How can a small protein grip a surface that combines greasy helices with strands whose backbone needs hydrogen-bond partners? That is the problem posed to a 70-residue minibinder by an LLM class flavin-dependent oxidoreductase from a Dadabacteria bacterium. All structures and binding effects here are computed predictions, not experimental results.

Target sequence: MEEEFQVLNVPFEGRTDRTIEYIQLIKNLWENHPSTFKGNYYSFSDVTFYPKPKQKKLPIWMGGNSDHVIERALEHADGWQPIWFSTNELRDKISFLHKIAGEKSINIDDFDISLRNRIQLTAHRGTDDHPPSALIGSKEEIFEKILSYGDLRIKEVVLDFITPNKNETIETMQILSEELIPNL

Starting binder: MIVDLANYTLPFPVDRELLALLAPADRVFVDDDDDPDGPHLRLRRIDGRWYGTLHYRDEDGNYRRANLAR

Co-folded model of the target and the binder:
């Protein structure tokens, strides 16, 4: 189970694509003897590289909301994490992801999807003046929104507490722990 | 061990500090967006059920993780 999350600094140029390819190159060096790799930024043939770690599998996840990111994640990564999508928006983007995977004959059995979103418990039922993606509202409204993710094939949801008030956050954590999580 | 690769196609030497960080990691997240720095709830789906972990900093500033009971 992956509870740990690392963000790698990228060079000023070559950004996310180059960083992903470099990590893939390292994985290739670990998994093969000899190693041959041909990418957009790096290429080599018949390289012997030691030492090799015992744990050779290292999932790579990409974040972002655009269709371009989805395509790159399918081609170069093992997972995708969008931010601030509603259930319906995420469903539509997952449908697009499946379409592209099918068109490119990419196996997605082990491809993970995570959603990053926001949460704020309020004393009253939320109003429509909040973004529909955000989990802002009563316990019941938050519960309903989390249950709505259950029809989607996703591995995780990360919910940022958006109130700056420390006491309010602690109270919310207690309520979620005692009343929400046990009923999910 | 250092492996001499064609220098115009691969940075060399290989970053050994990065290798040490990557080797034990459970996953790598590659993105320009920030990781959640503040308190957050992580829900992970396992065999059709949701399991929650709270992430927060305690009063002394130490990072904490608390698994939530079902």
């Amino acid at each position: 189970m992956e509870e740990e999350f690392q963000v790698l600094n990228v060079p000023f140029e070559g950004r996310t694509d180059r960083t992903i390819e470099y990590i893939q190159l390292i994985k290739n060096l670990w998994e093969n003897h000899p190693s041959t790799f041909k990418g957009n930024y790096y290429s080599f043939s018949d390289v012997t590289f030691y030492p090799k770690p015992k744990q050779k599998k290292l999932p790579i996840w990409m974040g972002g909301n655009s269709d371009h990111v989805i395509e790159r994640a399918l081609e170069h990564a093992d997972g995708w994490q969008p931010i601030w999508f509603s259930t319906n928006e995420l469903r539509d983007k997952i449908s697009f992801l499946h379409k592209i995977a099918g068109e490119k004959s990419i196996n997605i059995d082990d491809f993970d999807i995570s959603l990053r979103n926001r949460i704020q418990l309020t004393a009253h039922r939320g109003t429509d003046d909040h973004p529909p993606s955000a989990l802002i509202g009563s316990k019941e409204e938050i519960f309903e929104k989390i249950l709505s993710y259950g029809d989607l094939r996703i591995k995780e949801v990360v919910l940022d507490f958006i109130t700056p008030n420390k006491n309010e956050t602690i109270e919310t954590m207690q309520i979620l722990s005692e009343e929400l999580i046990p009923n999910l | 061990m250092i492996v001499d690769l064609a220098n115009y196609t691969l940075p060399f030497p290989v970053d050994r500090e990065l290798l040490a960080l990557l080797a034990p990691a459970d996953r790598v997240f590659v993105d320009d967006d920030d990781d959640p720095d503040g308190p957050h709830l992580r829900l992970r789906r396992i065999d059709g059920r949701w399991y929650g972990t709270l992430h927060y900093r305690d009063e002394d500033g130490n990072y904490r993780r608390a698994n939530l009971a079902r």

The binder's second and third strands pair with target backbone, while its helix and fourth strand supply nonpolar contacts.

## Mutant 1

In terms of predicted binding, Arg27Val/Leu41Met/Leu68Phe is a large step backward from the starting design. Originally, Arg27 forms a salt bridge with target Glu156, Leu41 rests on target Leu159 and Phe161, and Leu68 meets target Ile181. The mutant cannot be placed reliably, leaving the cause unresolved.

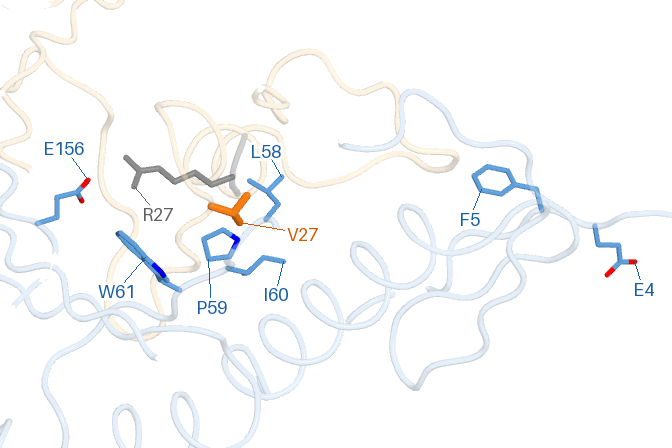
Arg27Val near target Trp61 and Glu156, with the old side chain gray, the new orange and target residues blue. Dashes in these pictures mark polar contacts in a single prediction; the text counts only contacts that most of the models share.

## Mutant 2

Here's what Asp32Met/Gly52Asn does to this binder: it sharply lowers predicted affinity. Asp32 and Gly52 only graze the target, and the mutant's position is uncertain, so contacts do not explain the loss.

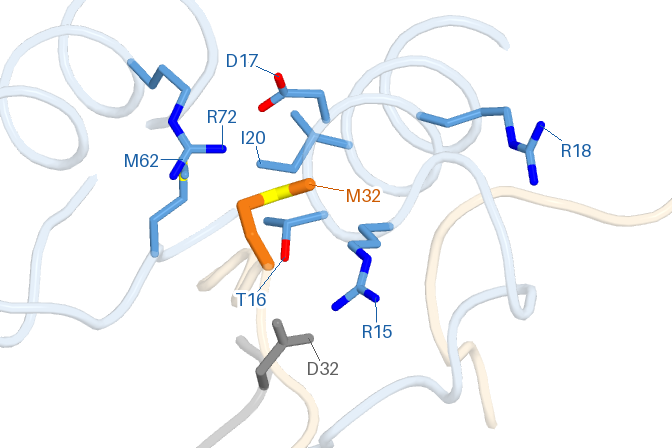
Asp32Met, overlaid on the earlier pose, near target Arg15 and Thr16.

## Mutant 3

For the Arg27Tyr/Leu41Asp/Tyr56Phe variant, computed affinity declines steeply, and no dependable complex emerges. Aspartate at 41 would put charge against nonpolar target Leu159 and Phe161, a plausible penalty, although the other mutations may contribute.

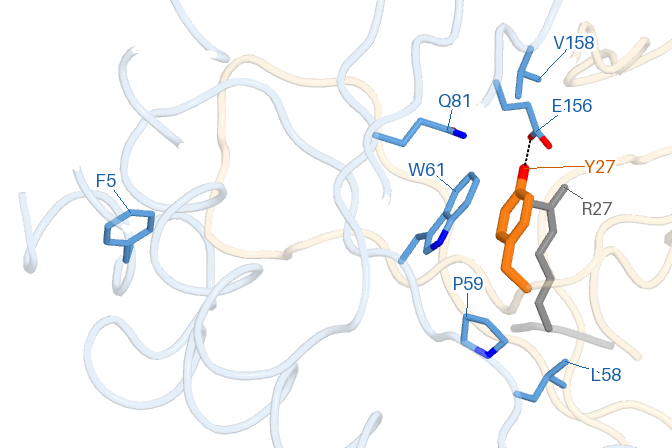
Arg27Tyr near target Pro59, Trp61 and Glu156.

## Mutant 4

Leu19Arg/Val30Ile/Asp34Val strengthens predicted binding. In a shifted pose, Ile30 contacts target Ile60 and hydrogen-bonds through its backbone to target Gly63 as well as Trp61. Better strand pairing may outweigh the loss of Leu19's nonpolar contacts and Asp34's hydrogen bond to target Arg116. All three mutations enter the running best.

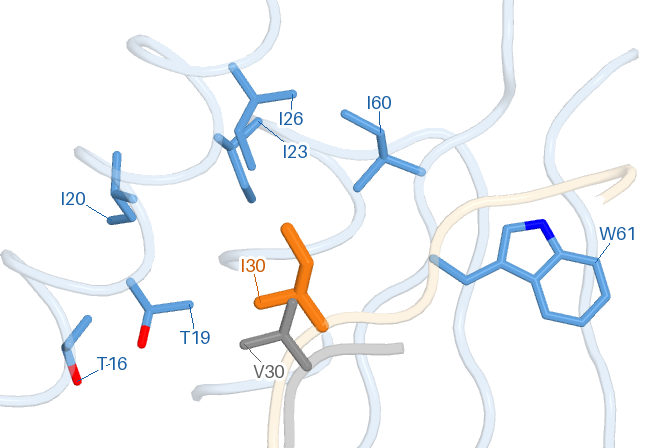
Val30Ile near target Ile20, Ile60 and Trp61.

## Mutant 5

In terms of modelled binding, Phe29Leu/Arg42Tyr/Arg45Gln falls far behind the running best. Beforehand, Phe29 lies against target Trp61, Arg42 pairs with target Glu156, and Arg45 bonds to target Gly150. Losing the salt bridge may matter, but no trustworthy pose shows this.

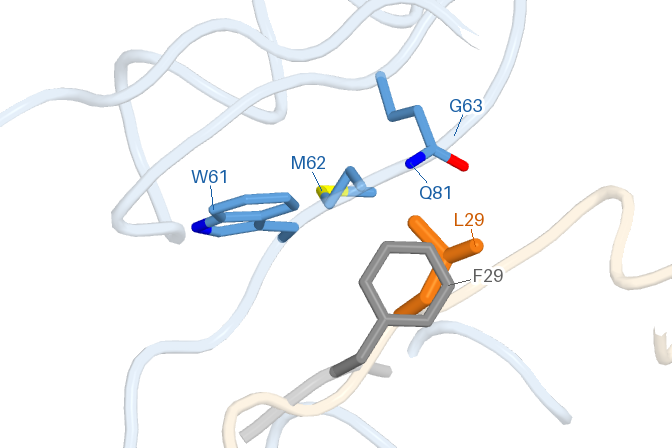
Phe29Leu near target Trp61 and Gln81.

## Mutant 6

Met1Gln/Arg27His/Phe29Tyr keeps predicted affinity about the same. Although the binder shifts, His27 and Tyr29 both stay against target Trp61. Position 27 loses its salt bridge, suggesting that this charge pair is dispensable.

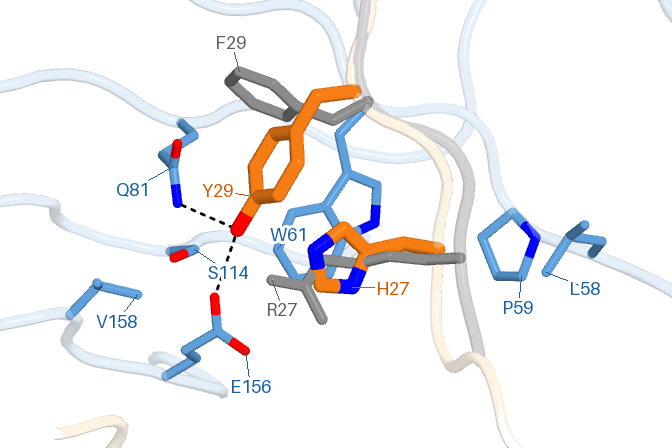
Phe29Tyr and Arg27His near target Trp61, Gln81 and Glu156.

## Mutant 7

For the Pro24Arg/Gly38Ile/Arg45Asn variant, predicted affinity improves. Ile38 reaches target Asp160, where glycine made no lasting contact. Asn45 gives up target Gly150 but retains backbone pairing with target Lys155, and Arg24 has no steady partner. The pose also shifts, bringing binder Leu5 and Leu10 onto target Thr19, so credit cannot be assigned. All three mutations carry forward.

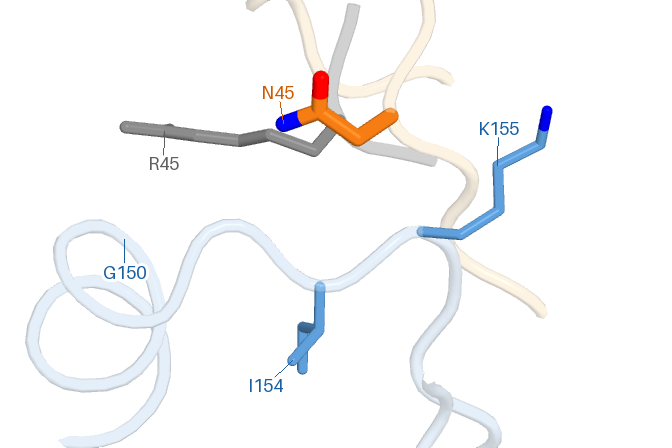
Arg45Asn near target Gly150 and Lys155.

## Mutant 8

Val14Leu/Arg27Thr/Phe29Leu leaves computed binding essentially unchanged. Position 14 lets go of target Tyr22 and Phe49, while Thr27 and Leu29 still cover target Trp61. That ring apparently accepts smaller neighbours, and binder Arg44 may compensate by pairing with target Glu156.

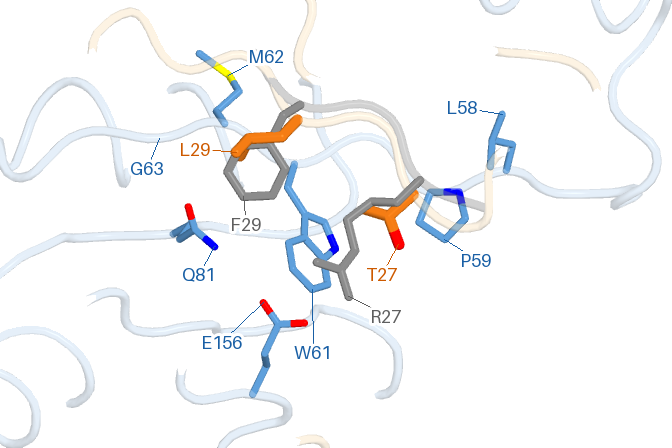
Phe29Leu and Arg27Thr near target Pro59, Trp61 and Gln81.

## Mutant 9

In terms of predicted binding, Leu5Phe/Pro13Ile/Asp32Lys is neither a gain nor a loss. As the pose shifts, position 5 trades target Thr19 and Ile23 for target Phe5 and Val7, and Ile13 finds target Phe44. Lys32 approaches target Arg15, where repulsion may offset any benefit.

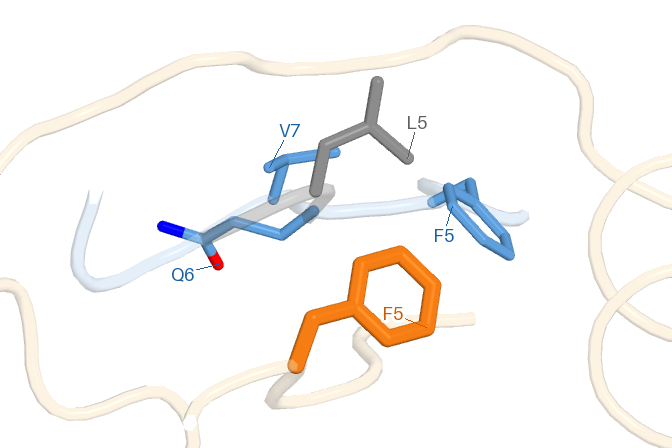
Leu5Phe near target Phe5 and Val7, with the old binder overlaid on the new pose.

## Mutant 10

Here's what Val14Leu/Arg19Phe/Leu43Ser does: it lowers modelled affinity. Leu14 adds target Ile26, and Phe19 spreads over target Leu29 and Trp30 while losing arginine's hydrogen bond to target Tyr50. Ser43 keeps its backbone bond to target Val157, but a small polar side chain may support this strand poorly. Extra packing evidently does not guarantee a gain.

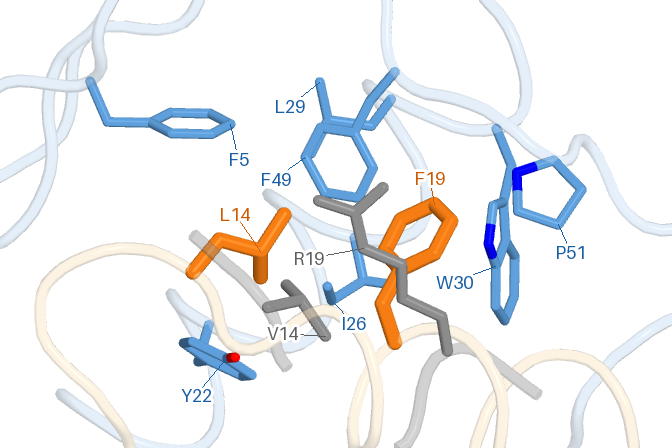
Arg19Phe and Val14Leu near target Ile26, Trp30 and Phe49.

## Mutant 11

For the Asp4His/Arg27Thr variant, predicted affinity holds steady. Position 4 has no stable target contact in either form. Thr27 keeps target Trp61 but releases target Pro59 and Glu156, again suggesting that arginine is optional here.

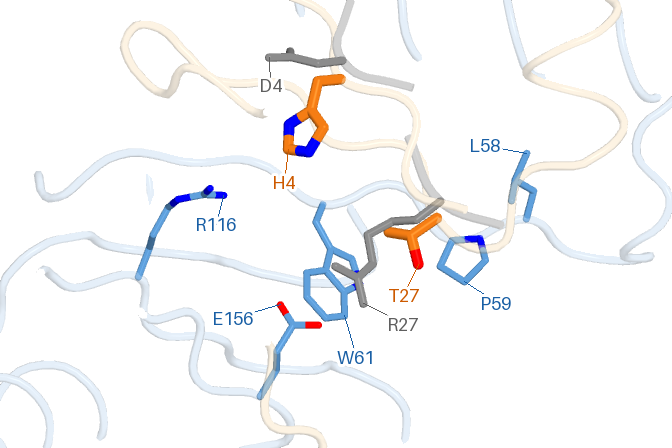
Arg27Thr and Asp4His, with target Trp61 and Glu156.

## Mutant 12

Asp4His/Val14Leu is predicted to strengthen binding. The longer Leu14 exchanges target Tyr22 for Ile26 and keeps target Phe49, a suitably greasy setting. His4 remains without a partner, while binder Asn7 gains hydrogen bonds to target Arg18 and Thr19. Both mutations appear earlier without a gain, so their benefit seems to depend on context. Both join the running best.

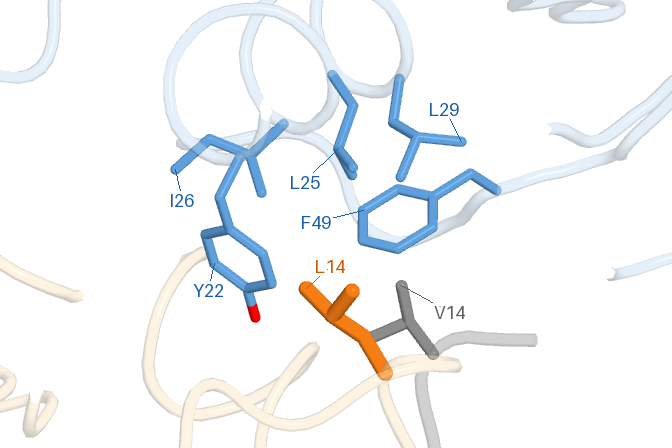
Val14Leu near target Tyr22, Ile26 and Phe49.

## Mutant 13

In terms of computed binding, Asp31Tyr/Ile38Leu/Leu43Glu is a major step backward. Tyr31 only brushes target Gly63, and Leu38 leaves target Asp160. Glu43 loses both the packing on target Ile146 and the backbone bond to target Val157. As with serine, polarity at 43 is a likely but unisolated cause.

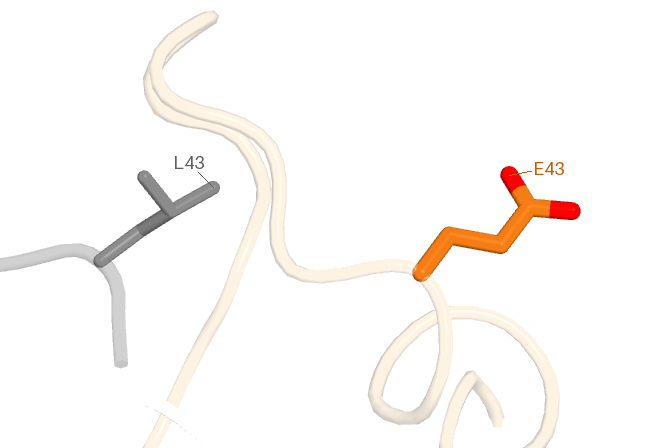
Leu43Glu, with the old binder overlaid on the new pose and no target residue near enough to draw.

## Mutant 14

Thr9Asn/Asp31Ala/Leu54Tyr keeps expected affinity roughly unchanged. Asn9 stays out of the interface, and Ala31 meets target Gly63 as aspartate did. Tyr54 adds target Thr169 to its contacts with target Phe161 and Met173, suggesting room for a ring.

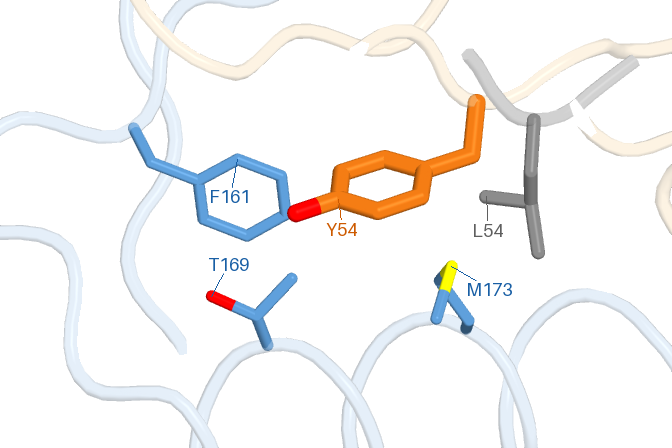
Leu54Tyr near target Phe161, Thr169 and Met173.

## Mutant 15

For the Asn7Ser/Phe12Asp variant, modelled affinity holds steady. Ser7 loses asparagine's hydrogen bonds, and Asp12 abandons a nonpolar patch that includes target Leu25, Tyr42 and Phe44. Binder Pro13 moves onto part of that patch, so the loop may compensate by rearranging.

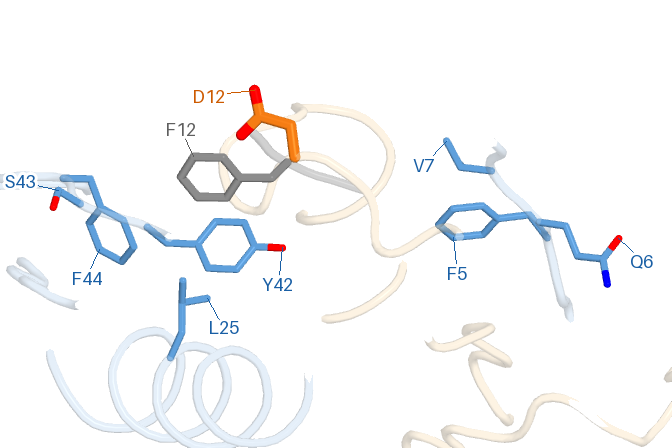
Phe12Asp near target Leu25, Tyr42 and Phe44.

## Mutant 16

Asn7Ser/Phe12Asp/Phe29Leu leaves predicted binding about level with the running best. Comparison with the previous mutant isolates Phe29Leu: leucine gives up target Met62 and Gly63 but keeps target Trp61 and Gln81, which appears sufficient.

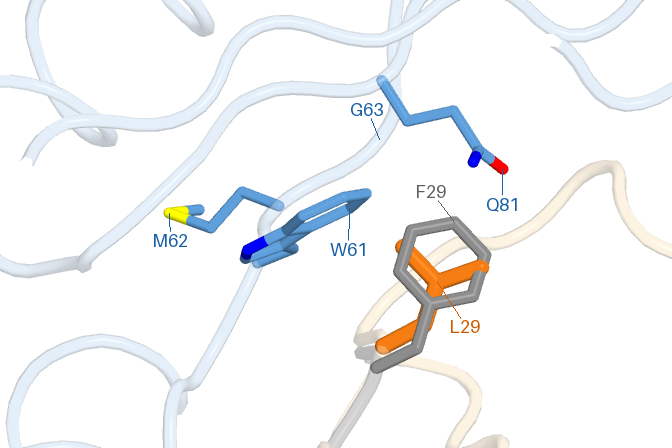
Phe29Leu near target Trp61, Met62, Gly63 and Gln81.

## Mutant 17

In terms of predicted binding, Leu54Tyr/Glu59Asp is neither a gain nor a loss. Tyr54 again reaches target Thr169, and position 59 remains outside the interface. Lost contacts, including binder Asn45's backbone bond to target Lys155, may cancel the added packing.

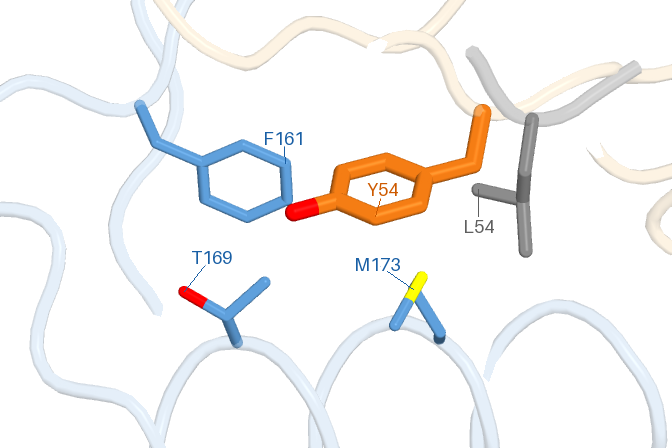
Leu54Tyr beside target Phe161, Thr169 and Met173.

## What the target wants

The overall best is mutant 12, predicted to bind far better than the start, with a confidently modelled interface. It carries Asp4His, Val14Leu, Leu19Arg, Pro24Arg, Val30Ile, Asp34Val, Gly38Ile and Arg45Asn.

Final binder: MIVHLANYTLPFPLDRELRALLARADRVFIDDDVDPDIPHLRLRNIDGRWYGTLHYRDEDGNYRRANLAR

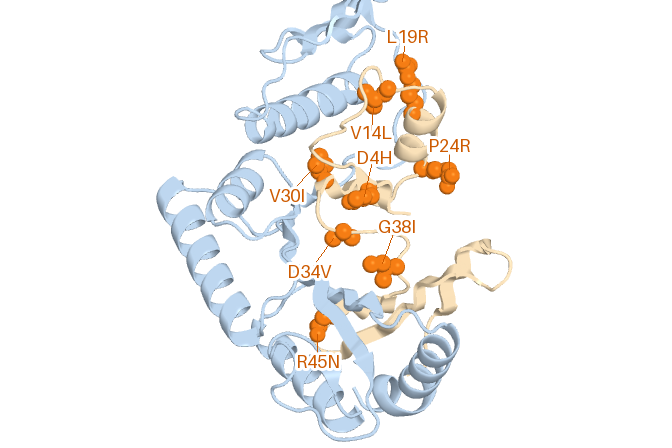
The final complex, with the target pale blue, the binder pale orange and side chains that differ from the start as orange spheres.

The predictions favor two paired strands: binder residues 28 and 30 along target Pro59 to Gly63, and binder residues 39 to 45 along target Lys155 to Phe161. Nonpolar side chains accompany this pairing, notably binder Val28, Ile30, Leu41 and Leu43. The favored design also sets Leu14 against target Ile26 and Phe49, and Ile38 against target Asp160, although every gain comes from combined mutations.

Within the combinations tried, binder position 27 accepts arginine, histidine or threonine, position 29 accepts an aromatic ring or leucine, and position 54 accepts leucine or tyrosine. The loop around binder residue 12 also appears forgiving. The predictions argue against charge at 41 and against polar or charged side chains at 43. More tentatively, they favor keeping binder Arg42 opposite target Glu156 and leaving binder Gly52 alone.